# Design review: a nanobody against prefoldin subunit 4

The starting design is a 118-residue nanobody that sits across a helix of prefoldin subunit 4 and loops near both ends of the target chain.

Target sequence: MAATMKKTVAVEDVNVTFEDQKKINTFARNTNRMTEFKDEIEAKKKSLQNLQDASDDLMMAEDDTLLVPYQIGDVFISHTQEETQEMLEAAKEQLQQEIKDLEGKVSAIQQVLGDLKVQLYAKFGNNINLGADES

Starting design: QVQLQESGGGLVQAGGSLRLSCAASAATLSDYNVGWYRQAPGKERAAAAAALPGGITLAADSVKGRFTISRDNAKNTVYLQMNSLKPEDTAVYYCAAGLYDEPRFDYWGQGTQVTVSS

A model of the two together, with the target as the first chain:
Amino acid sequence: MAATMKKTVAVEDVNVTFEDQKKINTFARNTNRMTEFKDEIEAKKKSLQNLQDASDDLMMAEDDTLLVPYQIGDVFISHTQEETQEMLEAAKEQLQQEIKDLEGKVSAIQQVLGDLKVQLYAKFGNNINLGADES
Amino acid sequence: QVQLQESGGGLVQAGGSLRLSCAASAATLSDYNVGWYRQAPGKERAAAAAALPGGITLAADSVKGRFTISRDNAKNTVYLQMNSLKPEDTAVYYCAAGLYDEPRFDYWGQGTQVTVSS
């Protein structure tokens, strides 16, 4: 015992092989990554809503001939309002694409976690706690 | 090199509770598998519980529902909360740590005695 160390994470009556350990570690890493991606999606959705509100507000201001914050002159103000609307739309489109990409990553991770969960619970039953039922 | 120090062992009556601590130096335990092994008189050393990265834990049939392993990454410490103790839990308890990439425990503590009286 003192000179030789067991290479697996094993508990009494539960044999964890090297392959099992790799699956457990992959599950843990991907659970953390998925949580990070989901948090980022929620933050970007909030930012997207803020851009929608700003775009709506700008359109109402344009009808009232109100000026955008840099008030210099009629030509410049009119050009600035158009540029601002174009910039808002471009930012909204970029956020939408970023959200879509992140949702794809979450979906891919969910499939990996689902497969691993089935395998790990089939082998270990209630001797293992994966911690993240909803991941 | 990683050094592990157990504490919290002692004498307790059956049905009682103890909390073991495993403090580490020279390494960040959050990246390690950490196991609590025990060796009862006349028996081979066996792991009772293990904490893996990502909040995953393993527990033997003999202790599940009674022993809870947890981490405090700020203190670089792993705990074993032992509830509803039984005389058969009497053993020397060892903390062990190994990297999550390799299925082995490279570092071991000195052990702490837990004695459960009837």
């Amino acid at each position: 015992m003192a000179a030789t160390m067991k290479k697996t994470v094993a508990v009494e009556d539960v044999n964890v092989t090297f392959e099992d350990q790799k699956k457990i570690n992959t599950f843990a890493r991907n659970t953390n990554r998925m949580t990070e991606f989901k948090d980022e999606i929620e933050a970007k959705k909030k930012s997207l809503q803020n851009l929608q509100d700003a775009s709506d507000d700008l359109m109402m201001a344009e009808d009232d001939t109100l000026l955008v914050p840099y008030q210099i002159g009629d030509v410049f103000i009119s050009h600035t309002q158009e540029e601002t609307q174009e910039m808002l739309e471009a930012a909204k489109e970029q956020l939408q694409q970023e959200i879509k990409d992140l949702e794809g990553k979450v979906s891919a991770i969910q499939q990996v976690l689902g497969d691993l969960k089935v395998q790990l619970y089939a082998k270990f039953g209630n001797n293992i706690n994966l911690g993240a039922d909803e991941s | 090199q990683v050094q592990l120090q157990e504490s919290g062992g002692g004498l307790v009556q059956a049905g009682g509770s103890l909390r073991l601590s495993c403090a580490a130096s020279a390494a960040t335990l959050s990246d390690y598998n950490v196991g609590w092994y025990r060796q009862a008189p006349g028996k081979e050393r066996a792991a009772a519980a293990a904490a893996l990265p990502g909040g995953i834990t393993l527990a033997a049939d003999s202790v599940k529902g009674r022993f809870t392993i947890s981490r405090d990454n700020a203190k670089n410490t792993v705990y074993l909360q032992m509830n509803s103790l039984k005389p058969e839990d009497t053993a020397v308890y060892y903390c062990a740590a190994g990297l999550y990439d390799e299925p082995r425990f490279d570092y071991w503590g000195q052990g702490t005695q837990v004695t459960v009286s009837s």

Residues are numbered sequentially along each chain, not by an antibody scheme. All structures and substitution effects here are computed predictions rather than measurements.

In the binder's CDR2, L52 rests on target I24, I56 meets target F27, A28, I128 and L130, and L58 lies against target I128. In CDR3, Y100 contacts target N25 and R29, P103 meets target F18 and Q21, and F105 covers target V9. The framework adds contacts around target E12, N126 and N127.

## 1. T57S

In silico, T57S should not appreciably alter affinity for the target. This CDR2 residue hydrogen-bonds to target N129 backbone to backbone, which serine does equally well. Binder R38 loses its salt bridge to target E12 and binder P103 loses its packing, at no evident cost. The starting sequence remains the working design.

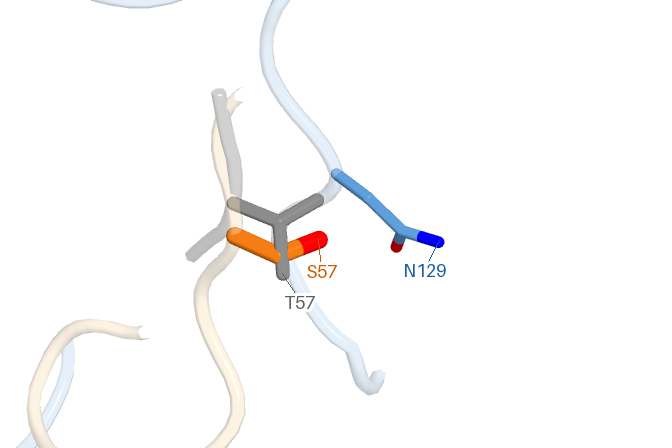
T57S beside target N129, with the old binder laid onto the new pose, the old side chain gray, the new one orange and the target blue. These views use one predicted model apiece and draw its polar contacts as dashes; only those that persist from model to model count as bonds in the text.

## 2. N33A/Y107F

Modeling suggests that, with N33A/Y107F, the binder retains its affinity. N33 in CDR1 only grazes target V9 and N25, and alanine makes no lasting contact. Neither ring at CDR3 position 107 steadily engages the target, so there is probably little to lose. Neither substitution is kept.

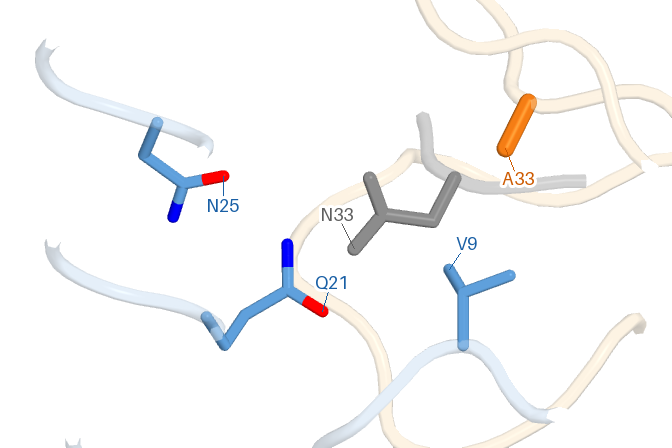
N33A with target V9, Q21 and N25.

## 3. P53Q/A59S

P53Q/A59S seems to enhance predicted affinity greatly. In CDR2, Q53 packs against target A28, which proline hardly reaches, while S59 keeps alanine's backbone hydrogen bonds to target N127. Binder L58 gains target V11, and binder Y100 and E102 gain backbone bonds to target Q21, although some packing is lost elsewhere. Glutamine's reach may help, but the two effects are not separated here. The pair enters the working design.

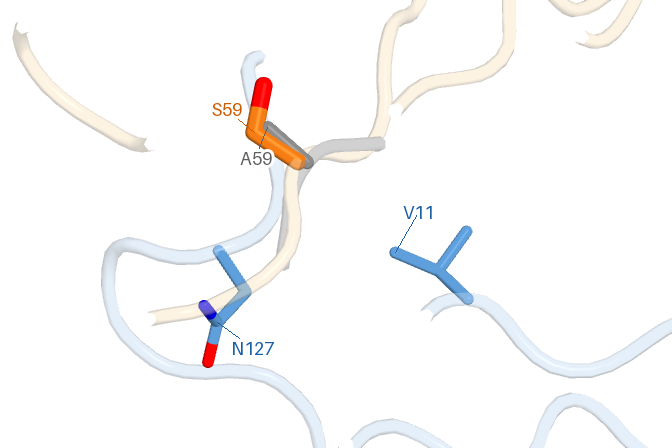
A59S with target V11 and N127.

## 4. N33G/L52I

With N33G/L52I, the binder may well bind far less avidly, according to the prediction. Beforehand, binder L52 rests on target I24 and binder N33 brushes target Q21; afterward, the binder cannot be placed reliably. A beta-branched side chain may fit poorly against the helix, or glycine may loosen CDR1. Both are dropped.

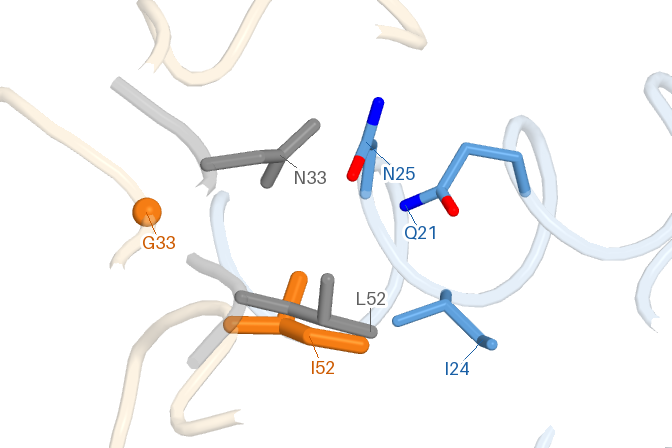
L52I and N33G with target Q21, I24 and N25.

## 5. D101G/D106E

In silico, D101G/D106E should lower affinity sharply. Both CDR3 aspartates are peripheral, D101 near target F18, Q21 and N25, and D106 near target A3. Such faint contacts do not explain the loss, and the variant has no dependable pose. Added loop flexibility from glycine is one possibility. The working design stands.

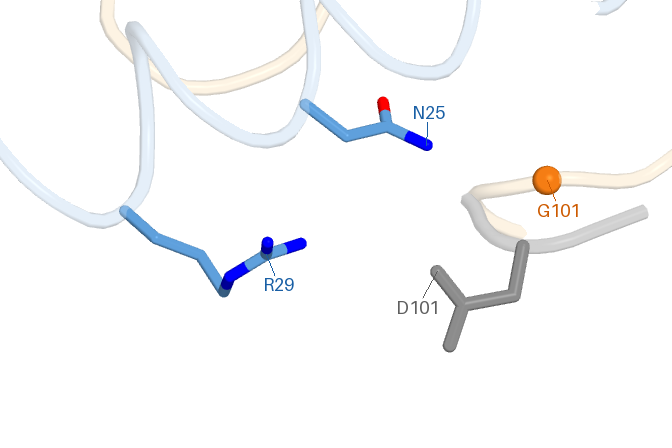
D101G with target N25 and R29.

## 6. D106F

Modeling suggests that affinity is about unchanged by D106F. The aspartate's marginal contact with target A3 disappears and the ring finds no steady partner, though binder R104 gains a backbone bond with target K7. The charge at binder position 106 appears dispensable, but the substitution is not adopted.

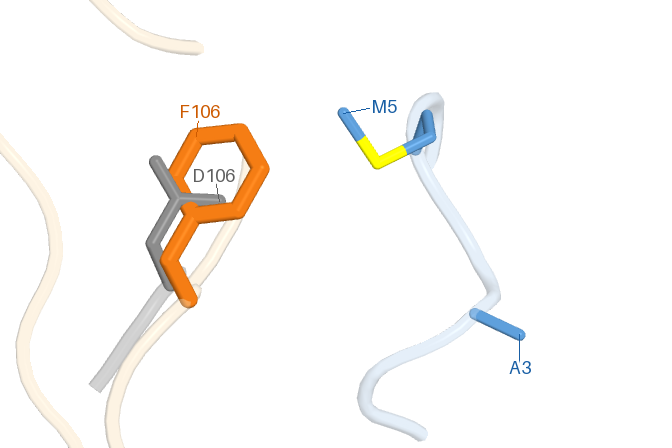
D106F with target A3 and M5.

## 7. Q53G

Q53G seems to diminish predicted affinity. Packing against target A28 dwindles to a light touch, and binder E102 loses its backbone bond to target Q21. This suggests that the glutamine side chain makes its own contribution by reaching the helix. Q53 stays.

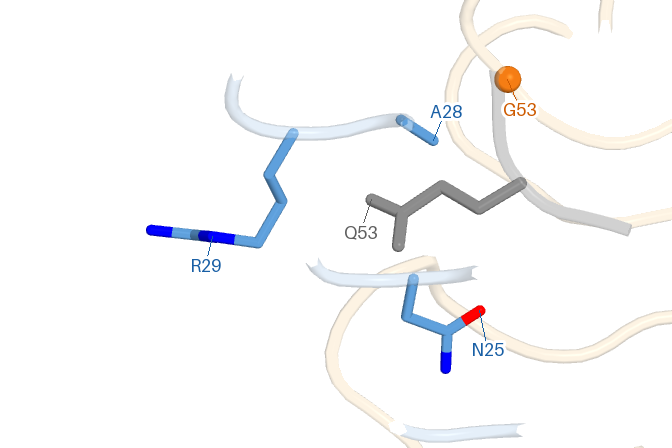
Q53G with target N25, A28 and R29.

## 8. L58V

With L58V, the modeled binder may well hold the target less avidly. In CDR2, leucine spans target V11 and I128, linking the two ends of the target chain, whereas valine reaches only I128. Backbone bonds from binder Y100 and E102 to target Q21 also go. Hydrophobicity without enough length appears insufficient, and L58 is retained.

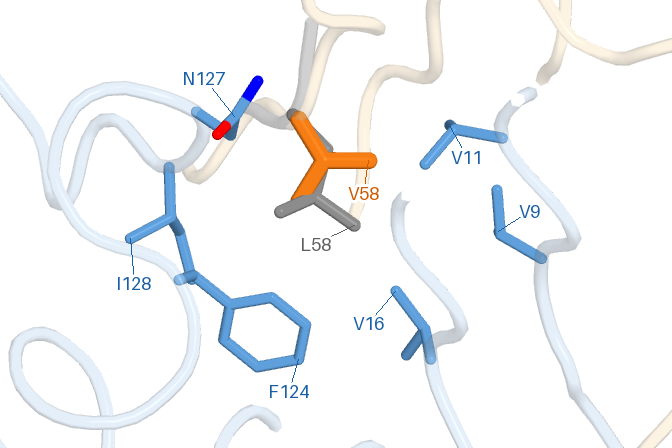
L58V with target V9, V11, V16, F124, N127 and I128.

## 9. R104T

In silico, R104T should raise affinity. Arginine at this CDR3 position has no stable partner, but threonine packs against target K6 and K7, and neighboring binder F105 picks up target T8. Removing a positive charge beside lysines plausibly helps, as may threonine's preference for an extended backbone. T104 joins the working design.

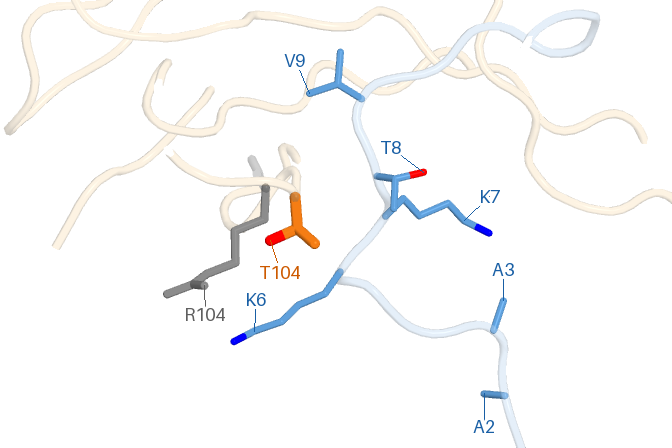
R104T with target A2, A3 and K6 through V9.

## 10. D101L/F105S

Modeling suggests that the binder loses affinity with D101L/F105S. Serine gives up the ring's packing on target T8 and V9, along with the backbone bond to target K7, while L101 only skims target Q21. The binder shifts, and its framework Y37 lets go of target K7 and T8. The missing ring is the likelier cause, though it is not isolated. The pair is set aside.

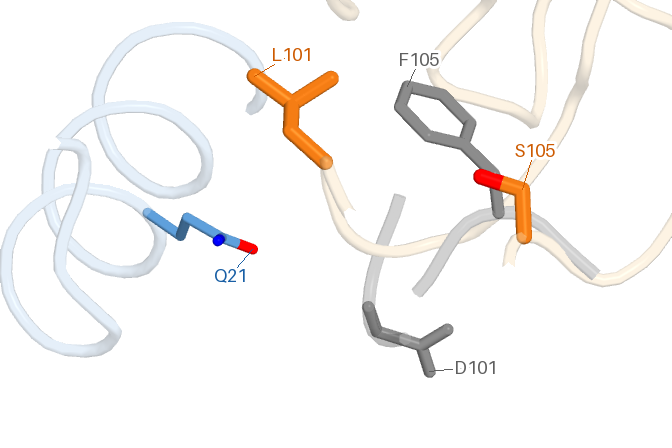
F105S and D101L with target Q21, the old binder laid onto the new pose.

## 11. L58T/F105D

L58T/F105D seems to diminish predicted affinity severely, and no trustworthy pose emerges. The variant replaces the leucine against target V11 and I128 and the ring against target T8 and V9 with smaller polar residues. Either could leave a largely nonpolar patch poorly covered. Neither is carried forward.

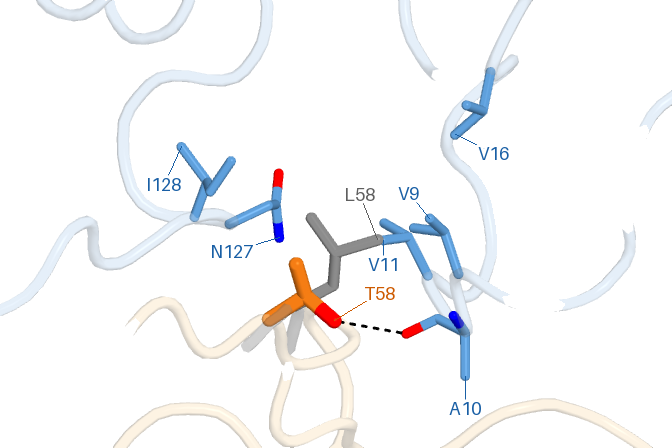
L58T with target V9, A10, V11, V16, N127 and I128.

## 12. L58E/T104K

With L58E/T104K, the binder is predicted to bind much less avidly. Its placement is too uncertain to assign contacts. In the earlier pose, glutamate would put a charge between target V11 and I128, and lysine would restore positive charge beside target K6 and K7. Either could be costly, and the working design is unchanged.

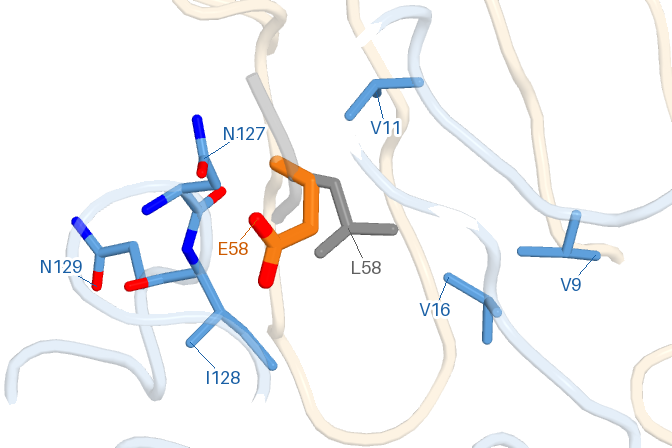
L58E laid onto the earlier design's pose, with target V9, V11, V16 and N127 through N129.

## 13. G55S/F105Y

In silico, G55S/F105Y should increase affinity. Y105 preserves the backbone bond to target K7 and the packing on target T8 and V9. In CDR2, S55 stays at the fringe near target N129 and G131, now also brushing A132. Target Q21 gains a hydrogen bond from binder N33 and loses those from binder Y100 and E102. These contacts do not clearly explain the gain or assign it to either substitution. Both are kept.

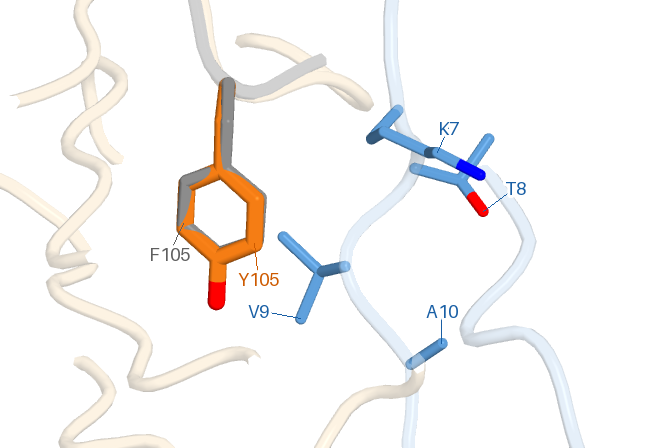
F105Y with target K7, T8, V9 and A10.

## 14. Y100F/D101S

Modeling suggests that the binder gains affinity with Y100F/D101S. Binder position 100 bonds to target N25 through its backbone, so that contact survives removal of the hydroxyl, and S101 remains marginal near target F18. Nearby, binder P103 gains packing on target V9 and V16, perhaps because CDR3 settles more closely. The working design takes both substitutions.

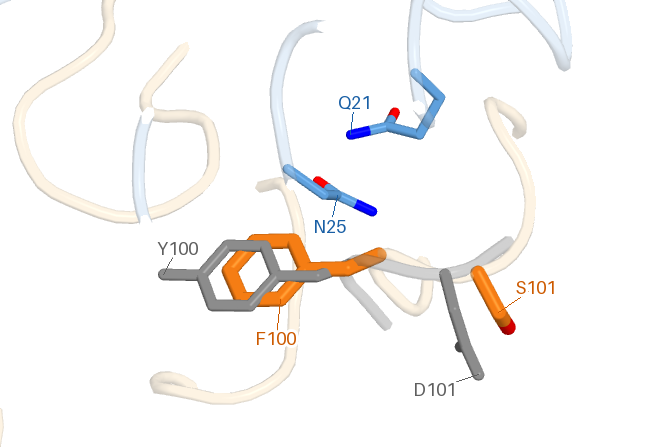
Y100F and D101S with target Q21 and N25.

## 15. I56H

I56H seems to reduce predicted affinity drastically. The CDR2 isoleucine sits among target I24, F27, A28, I128 and L130, where the helix meets the C-terminal loop. With histidine, no reliable pose is found. A flat, polar ring probably suits this hydrophobic cluster poorly, and I56 stays.

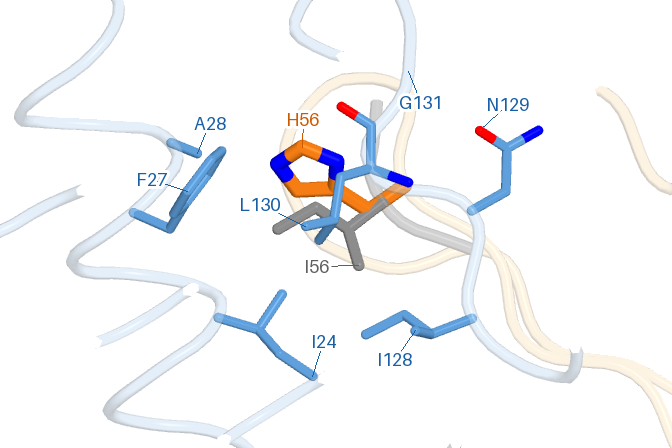
I56H with target I24, F27, A28 and I128 through G131.

## 16. L58S/F100N

With L58S/F100N, the binder may well bind far more weakly in the model. The pose moves, and S58 touches target V9 in place of V11 and I128. N100 keeps the backbone bond to target N25 and adds one to target Q21, while CDR1 and framework contacts rearrange. The new hydrogen bonds apparently cannot replace leucine's packing, although F100N may share the cost. The pair is discarded.

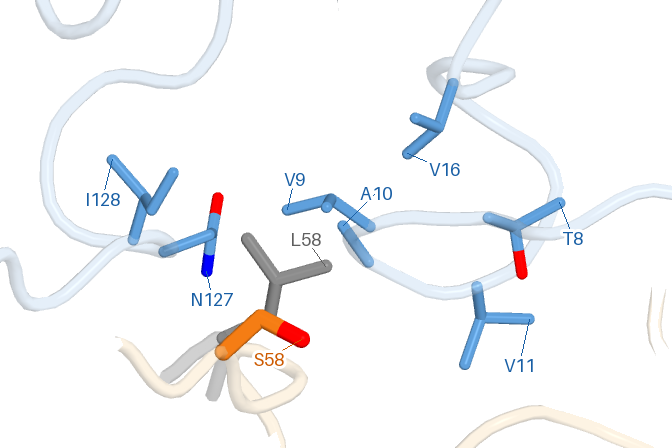
L58S with target T8 through V11, V16, N127 and I128.

## 17. S55G/T104N

In silico, S55G/T104N should lower affinity. Threonine's packing on target K6 gives way to glancing contacts along target K6 through V9, while binder position 55 remains peripheral. Binder R45 and W108 lose their packing on target M5, and binder P103 loses its packing on target V9. A looser hold on the N-terminal loop is a plausible cause, but either substitution could contribute. S55 and T104 remain.

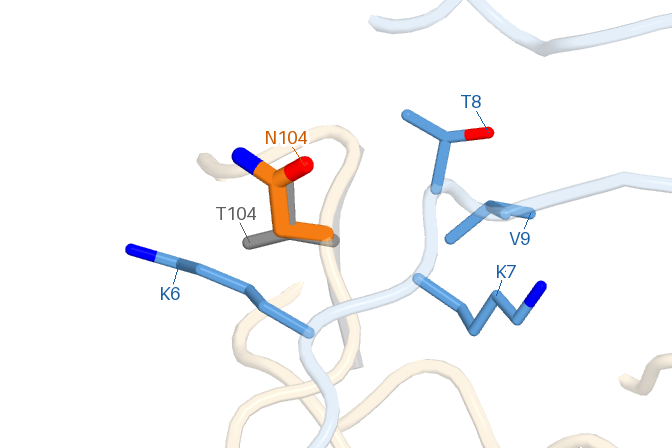
T104N with target K6, K7, T8 and V9.

## 18. L52E

Modeling suggests that the binder loses much of its affinity with L52E. Glutamate still lies against target I24 and adds a hydrogen bond to target Q21, but binder N33 loses its own bond to that residue. Framework Y37 and R45 also lose packing on target K7 and M5, respectively. Holding a charge against a nonpolar side chain probably costs more than the new bond returns. L52 is retained.

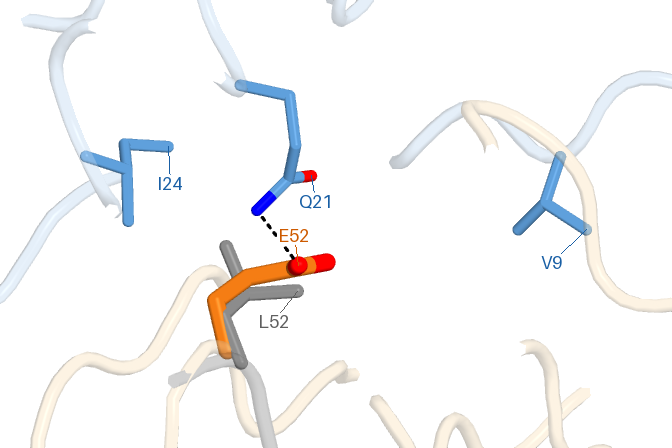
L52E with target V9, Q21 and I24.

## The resulting design and what the target favors

The best design overall comes from variant 14 and carries P53Q/G55S/A59S/Y100F/D101S/R104T/F105Y. It is predicted to bind far better than the start, with a confidently modeled interface.

Final design: QVQLQESGGGLVQAGGSLRLSCAASAATLSDYNVGWYRQAPGKERAAAAAALQGSITLSADSVKGRFTISRDNAKNTVYLQMNSLKPEDTAVYYCAAGLFSEPTYDYWGQGTQVTVSS

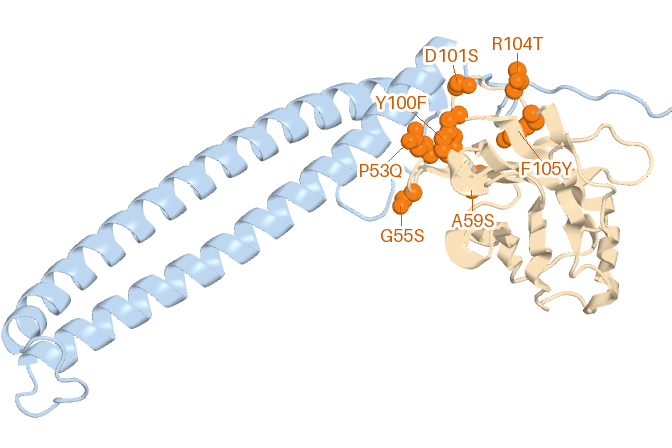
The whole final complex, with the target pale blue, the binder pale orange and side chains that differ from the start as orange spheres.

The predictions favor an aliphatic core in CDR2: L52 against target I24, I56 between the helix and the C-terminal loop, and L58 spanning target V11 and I128. Beside it, binder position 53 does best with a side chain that reaches target A28, as glutamine does. Binder positions 57 and 59 work through backbone bonds to target N129 and N127, and small residues serve there.

In CDR3, the predictions favor threonine at 104 beside target K6 and an aromatic ring at 105 over target V9. Binder P103 packs against target V9 and V16 through F18, while framework Y37, R45 and W108 help hold the N-terminal loop. S55 with Y105, and F100 with S101, are supported only as pairs.

The clearest things to avoid in the binder are a negative charge at 52, glycine at 53, histidine at 56 and a shorter side chain at 58. Paired variants also argue against polar residues at 58 and small polar ones at 105, and positive charge at 104 looks unhelpful. Overall, predicted affinity is best served by keeping the target's nonpolar patches covered and the backbone pairing intact.